# Designing a minibinder for a MarR family regulator

The target is a MarR family transcriptional regulator from Bacteroidia. Its binding site is mostly helical, with aromatic, aliphatic and polar side chains and a short stretch of loop.

Target sequence: MKNDQEHIQKSAGRYISELSRAAHVYFKYEFKQYGIGHAQIITLLFISRNEGLSQLELGTLLNLDKSSVTSQLSLLESNGFILRKKSETDGRILQLFITHKTKTLLEPLKHVFSNWTETLLKGFSEIERNILFDYFERMRSNAKDKLTQLKQDD

Starting binder, 67 residues: MKEKTLESFKEFVRLQAGVKNPDDDIIFVYQLGIEDYLDELEEQGVDEDEIEELYDEAMDVIDKLSQ

Structure prediction before any mutation:
């Protein structure tokens, strides 16, 4: 309390808030040009790793409501992100595949994330980067410990 | 309206729970999506205590996957 008034110092909270907002803006611009939102990215990544599963099998594996699965898949299909094909062995079963549009989208999405990290760390040495991520982990742990303490004292 | 957003939030959380061995990029996309859902719910009048409970529920998914 005394130290806050006697000493001008940097605020971790200000930097964290500004960087979080900047990240949100960056990803909104990047995702907008691909026509895809955060929830859709995760769904498409899951389907891309499990192509050929039926809609029913997907819902069972993810423990999702059948109506929820149907809604999400219909939206993705209407936007051209997935295909539903009848199984060659049982025409009553619809199998899920990502489209070529999605395949060409998913490869550069990893680049979107790495570009953000490279943007923030431009000019940092490899040693400096390692130290920085160690500091991030230590700060995350300190914050978690403090919040746990506050909830217990309440 | 907020019932639809809450249903979508819960579906999104369940979807993430089914993604095995997620890397940092998948976790970050999930976190951004959770923040977007919670911002929308807050704009629709959901109080901050409920928002905090929903956030904790969503993040518990990631903690369980790290075992």
């Amino acid at each position: 309390m005394k130290n806050d008034q006697e000493h001008i110092q940097k605020s971790a909270g200000r930097y964290i808030s500004e960087l979080s907002r900047a990240a949100h803006v960056y990803f909104k611009y990047e995702f907008k040009q691909y026509g895809i939102g955060h929830a859709q990215i995760i769904t498409l990544l899951f389907i891309s790793r499990n192509e050929g599963l039926s809609q029913l099998e997907l819902g069972t594996l993810l423990n999702l409501d059948k109506s929820s699965v149907t809604s999400q898949l219909s939206l993705l299909e209407s936007n051209g992100f997935i295909l539903r094909k009848k199984s060659e062995t049982d025409g009553r079963i619809l199998q899920l595949f990502i489209t070529h549009k999605t395949k060409t989208l998913l490869e550069p999405l990893k680049h979107v994330f790495s570009n953000w990290t490279e943007t923030l760390l431009k000019g940092f040495s490899e040693i400096e980067r390692n130290i920085l991520f160690d500091y991030f982990e230590r700060m995350r742990s300190n914050a978690k410990d403090k919040l746990t303490q506050l909830k217990q004292d309440d | 309206m907020k019932e639809k957003t809450l249903e979508s939030f819960k579906e999104f959380v369940r979807l993430q729970a089914g993604v095995k061995n997620p890397d940092d990029d998948i976790i970050f996309v999930y976190q951004l999506g959770i923040e977007d859902y919670l911002d929308e719910l807050e704009e629709q009048g959901v109080d901050e205590d409920e928002i905090e409970e929903l956030y904790d529920e969503a993040m518990d998914v990631i903690d369980k996957l790290s075992q």

All structures and binding outcomes here are model predictions, not experimental findings. Each trial makes replacements in the template, the best binder so far, and is compared with it.

## The second helix and its neighbors

Q: Would Glu11→Asp, Leu32→Arg and Glu35→Pro tighten or loosen the grip on the target?

A: Loosen it, the prediction says. In the template, Glu11 hydrogen-bonds to target Gln72, and Leu32 rests on target His24 and Phe27. The variant has no reliable pose. Charge beside those rings or proline within a helix could be responsible.

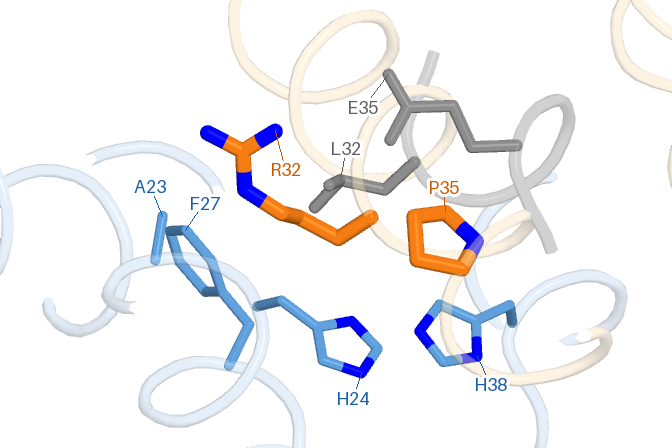
Leu32→Arg and Glu35→Pro near target His24, Phe27 and His38, with old side chains gray, new ones orange and target residues blue. Throughout, dashed lines are the polar contacts of just the one model drawn; only those that persist from model to model count as bonds in the text.

Q: Is the variant with Asp25→Glu, Ile26→Asp and Leu32→Tyr predicted to bind more strongly?

A: No, it appears to bind more weakly, and its placement is uncertain. The template's Asp25 meets target Phe113, while Ile26 lies against target Leu45 and Arg49. Aspartate removes that hydrophobic surface, though the other replacements may matter too.

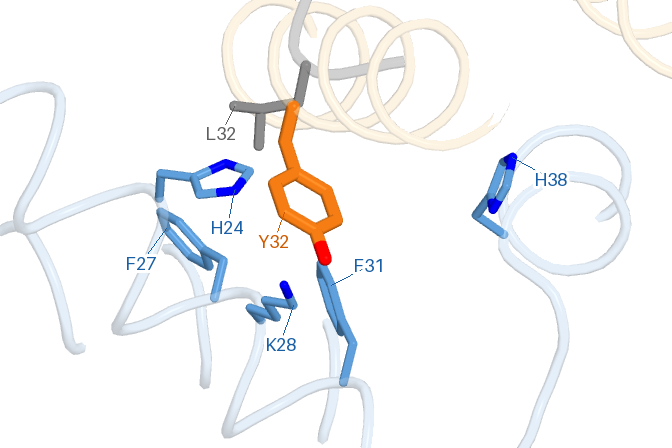
Leu32→Tyr with target His24, Phe27, Phe31 and His38.

Q: Should I prioritize Phe28→Leu when choosing which binders to make?

A: No particular reason; predicted binding is about the same. Leucine keeps the contacts with target Phe27 and Phe113, so a ring seems optional here. The template stays.

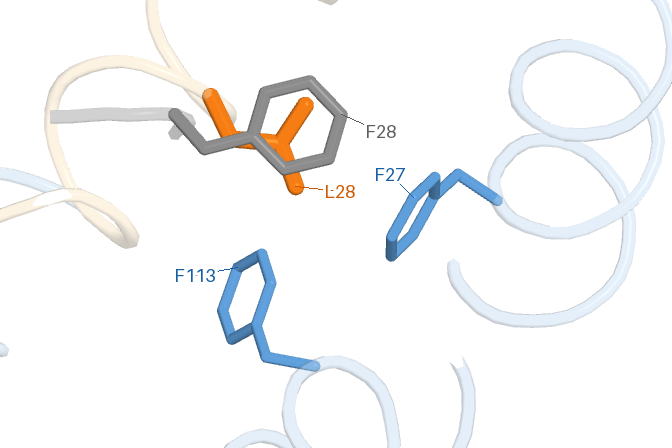
Phe28→Leu beside target Phe27 and Phe113.

Q: Would Leu15→Arg, Gln16→Tyr and Ile26→Gln tighten or loosen the grip?

A: Loosen it, in the model, which cannot place the variant confidently. Binder Leu15 normally nestles against target Ile42 and Leu62, whereas Gln16 only grazes the site. Making both Leu15 and Ile26 polar plausibly costs hydrophobic packing.

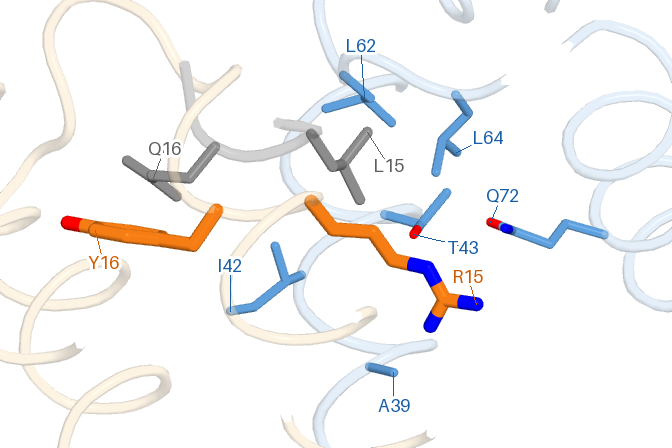
Leu15→Arg and Gln16→Tyr near target Ile42, Leu62 and Leu64.

Q: Is the Leu32→Met variant predicted to bind more strongly?

A: No, it appears comparable. Methionine keeps target His24 but loses Phe27, suggesting some latitude at this position. The template keeps leucine.

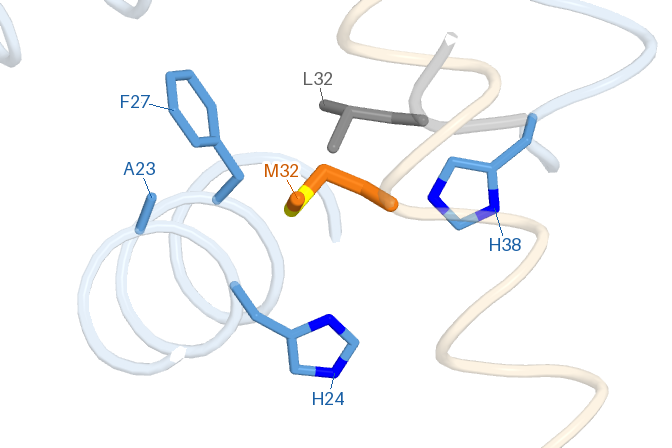
Leu32→Met beside target His24 and Phe27.

Q: Should I prioritize Leu32→Val, Gly33→Gln and Tyr37→Leu?

A: No, deprioritize them; predicted binding falls. In the template, Gly33 skims target His38 and Tyr37 has no steady partner. Valine may fall short of the rings that Leu32 reaches, or glutamine may crowd the site, but no dependable pose emerges to tell us.

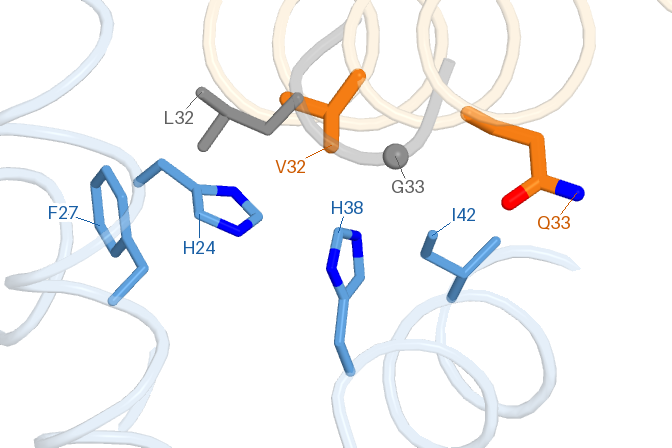
Leu32→Val and Gly33→Gln with target His24, Phe27, His38 and Ile42.

## Around target His38 and Ile42

Q: Would Val29→Leu tighten or loosen the grip?

A: Neither, likely, by the prediction. Valine sits among target His38, Ile41, Ile42 and Phe113. The longer leucine also reaches Phe31, and binder Glu35 gains a hydrogen bond to target His24. These additions bring no clear benefit, so the template stays.

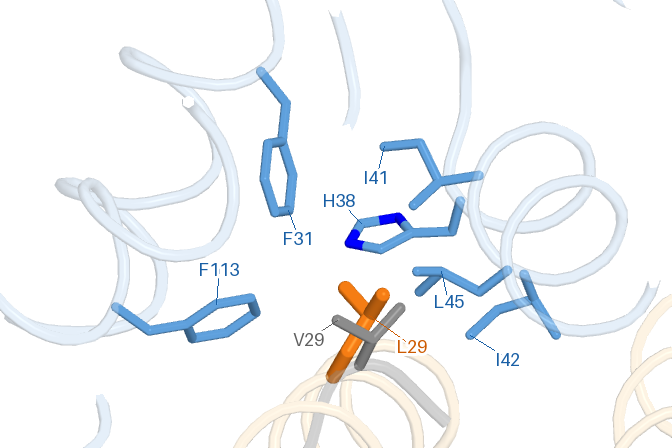
Val29→Leu among target Phe31, His38, Ile41, Ile42 and Phe113.

Q: Is the variant with Ser8→Glu, Tyr30→Met and Gly33→Ala predicted to bind more strongly?

A: Yes, it appears to bind more strongly, and it becomes the template. Alanine settles against target His38 and Ala39, where glycine hardly made contact. Methionine takes over tyrosine's contact with target Ile42, and position 8 still has no steady partner. Elsewhere, the first helix gains contacts with target Phe46, Leu62 and Leu64, while binder Asp36 loses its hydrogen bond to target His24. Alanine may fill a gap and steady its helix, but the credit belongs to the set.

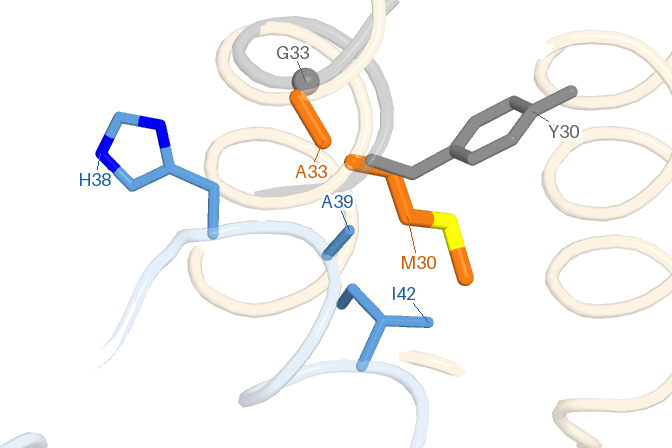
Gly33→Ala and Tyr30→Met beside target His38, Ala39 and Ile42.

Q: Should I prioritize Phe12→Met, Asp25→Ile and Asp36→Asn?

A: No, deprioritize them; predicted binding falls sharply, with no trustworthy pose. The template's Phe12 covers target Ala39 and Ile42, Asp25 meets target Phe113, and Asp36 now hydrogen-bonds to target His38. Losing the ring or either charge could contribute.

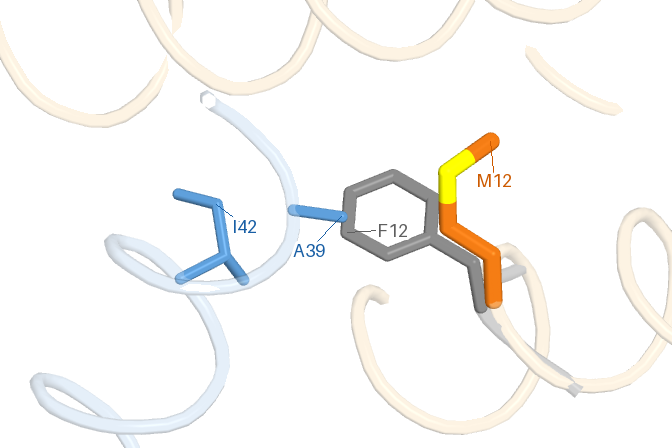
Phe12→Met near target Ala39 and Ile42, with the variant laid onto the earlier design's pose.

## The binder's loop

Q: Would Lys20→Phe tighten or loosen the grip?

A: Loosen it greatly, according to the model, which finds no convincing placement. Binder Lys20 hydrogen-bonds to target Arg49 through the backbone. Phenylalanine could in principle do the same, so that contact does not explain the result. The loop's shape may be disturbed.

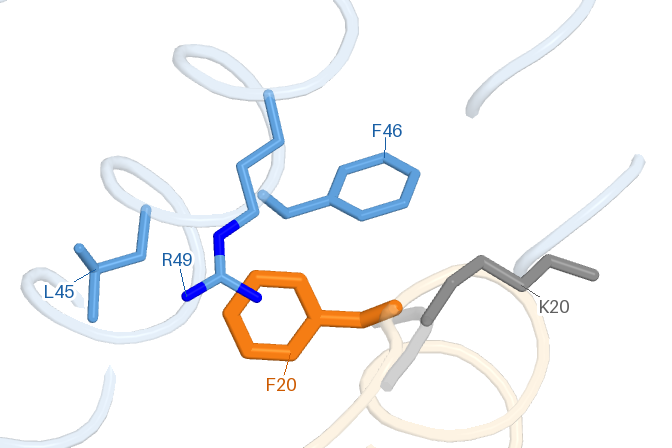
Lys20→Phe near target Leu45, Phe46 and Arg49.

Q: Is the Val19→Phe variant predicted to bind more strongly?

A: Yes, it appears to bind much more strongly, and it is the new template. Valine reaches only target Phe46, whereas phenylalanine spreads across Ile42, Leu45, Phe46 and Arg49. The broad ring probably covers a largely hydrophobic patch that valine leaves open. Here a single replacement accounts for the gain.

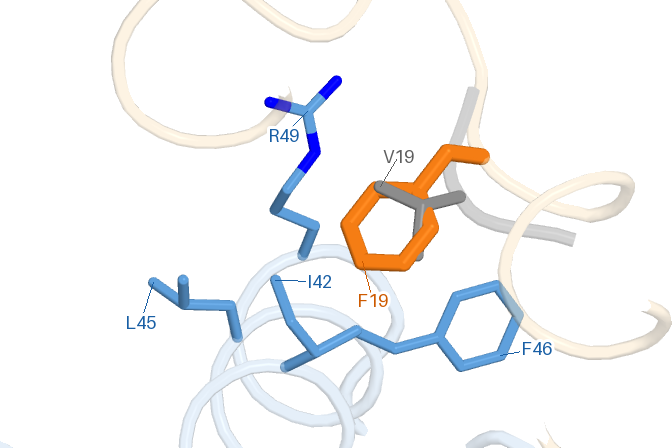
Val19→Phe against target Ile42, Leu45, Phe46 and Arg49.

## Both helices along the site

Q: Should I prioritize Glu11→Ala with Val29→Leu?

A: Yes, prioritize the pair; predicted binding rises, and both enter the template. Alanine gives up the hydrogen bond to target Gln72 but stays against Leu64, which binder Glu7 now also touches. Leu29 again reaches target Phe31, and binder Leu32 gains contact with target Phe27. Val29→Leu alone made little difference earlier, but the template has since changed, so the gain cannot be assigned to alanine alone.

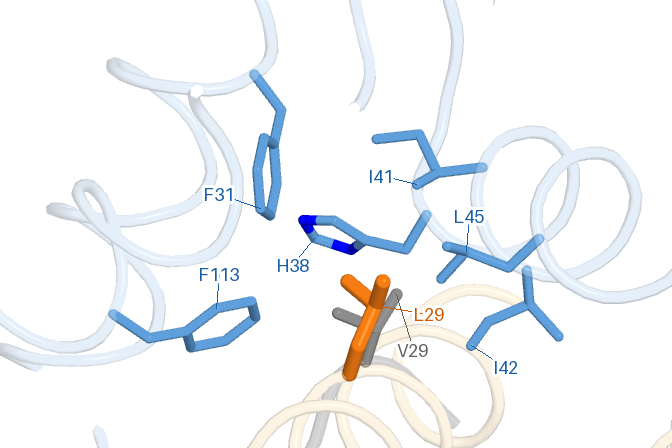
Val29→Leu with target Phe31, His38, Ile41, Ile42 and Phe113.

Q: Would Asn21→Leu and Met30→Gln tighten or loosen the grip?

A: Loosen it considerably, the model predicts. Position 21 only brushes target Arg49 either way. Gln30 still meets target Ile42, but sets a polar amide beside a greasy side chain. The first helix also loses contacts: Glu7 with target Leu64, Leu15 with target Ile42, and Arg14's hydrogen bond to the backbone of target Leu62. Either the amide or an altered loop might be the cause.

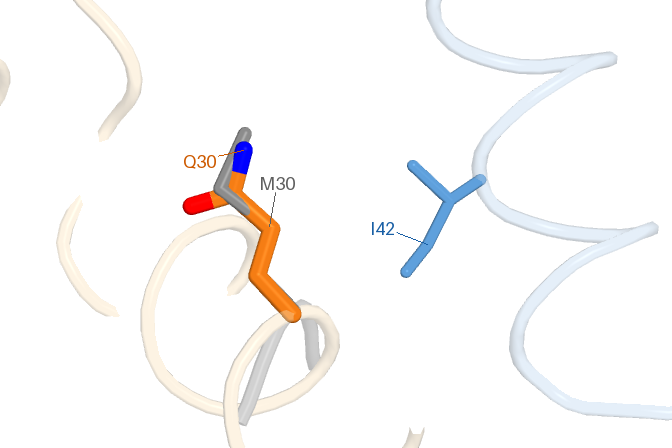
Met30→Gln beside target Ile42.

Q: Is the variant with Glu8→Arg and Ala33→Val predicted to bind more strongly?

A: No, it appears to bind more weakly. Position 8 goes from grazing target Gln72 to having no steady contact. Valine still touches target His38 and Ala39, but binder Phe12, Met30 and Leu32 lose contact with target Ala39, Ile42 and His38, respectively. Its branched side chain may prop the surfaces apart, although the charge reversal could also contribute.

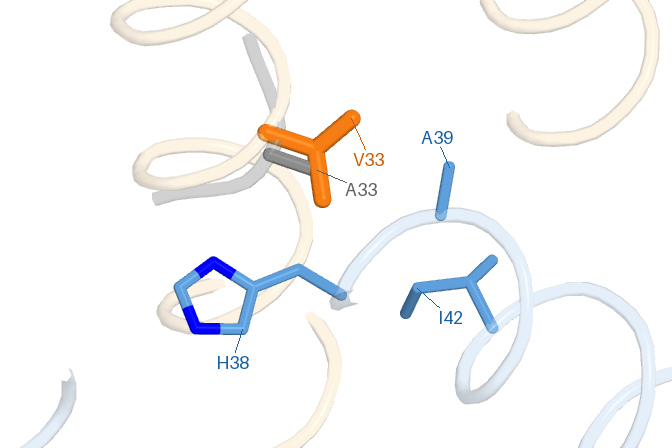
Ala33→Val near target His38, Ala39 and Ile42.

Q: Should I prioritize Leu32→Met on this template?

A: No particular reason; predicted binding hardly changes. Methionine keeps target Phe27 and His38 and trades His24 for Phe31 and Phe113, while binder Glu35 loses its hydrogen bond to target His24. Gains and losses seem to balance, and leucine stays.

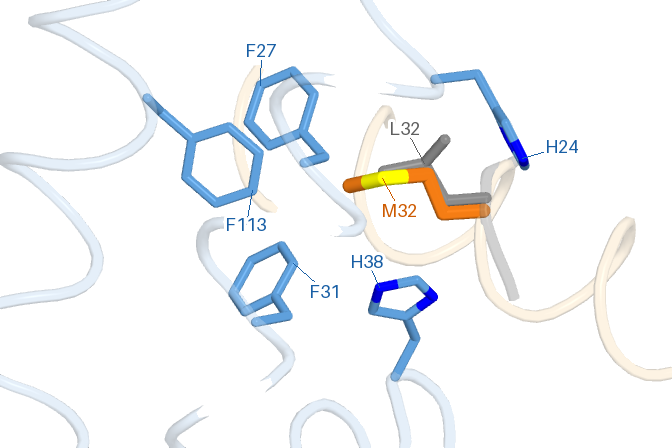
Leu32→Met among target His24, Phe27, Phe31, His38 and Phe113.

Q: Would Gly18→Leu tighten or loosen the grip?

A: Neither, likely, in the model. Leucine leans on target Phe46 and Leu61, which glycine scarcely reaches. Meanwhile, binder Glu7 comes close to target Asp65, and their like charges may offset the added packing. The template keeps glycine.

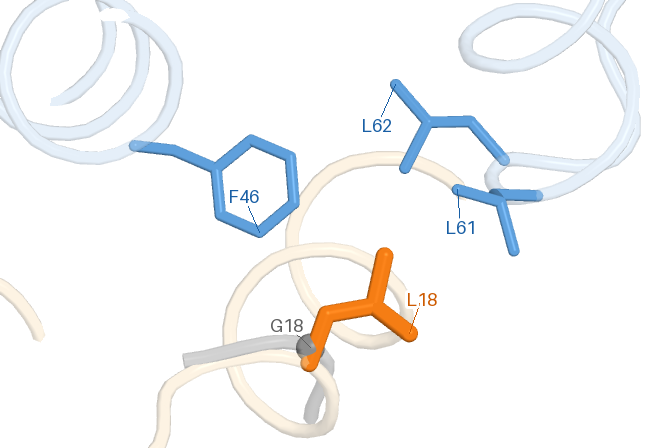
Gly18→Leu beside target Phe46, Leu61 and Leu62.

## The whole interface

The best design carries Ser8→Glu, Glu11→Ala, Val19→Phe, Val29→Leu, Tyr30→Met and Gly33→Ala. It is predicted to bind far better than the start, with a confidently modelled interface.

Final binder: MKEKTLEEFKAFVRLQAGFKNPDDDIIFLMQLAIEDYLDELEEQGVDEDEIEELYDEAMDVIDKLSQ

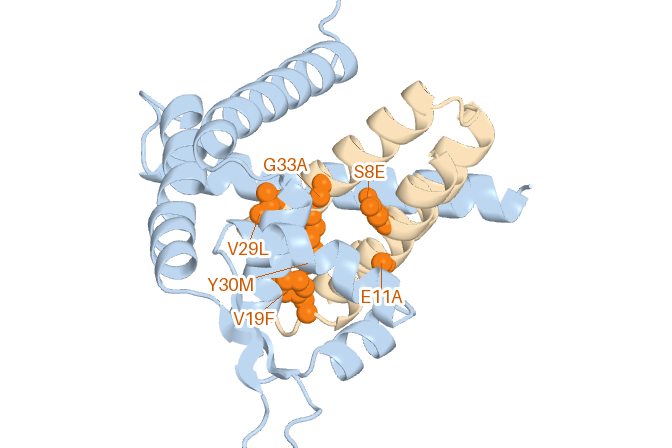
The final complex, with the target pale blue, the binder pale orange and side chains that differ from the start as orange spheres.

The predictions favor hydrophobic coverage around target Ile42, supplied by binder Phe12, Leu15, Phe19, Leu29 and Met30. The clearest preference is for a large aromatic side chain at binder position 19, spanning target Ile42, Leu45, Phe46 and Arg49.

Facing target Phe27 and its neighbors, binder position 28 accepts phenylalanine or leucine, and position 32 accepts leucine or methionine. Small alanines suit position 33, against target His38 and Ala39, and position 11, against target Leu64, though neither was tested alone. Hydrogen bonds from binder Arg14, Lys20, Glu35 and Asp36 border this core.

The predictions argue against phenylalanine at binder position 20. More tentatively, since these replacements came in groups, they disfavor polar side chains at positions 15, 26 and 30, charge at 32, anything bulkier than alanine at 33, and proline in the second helix.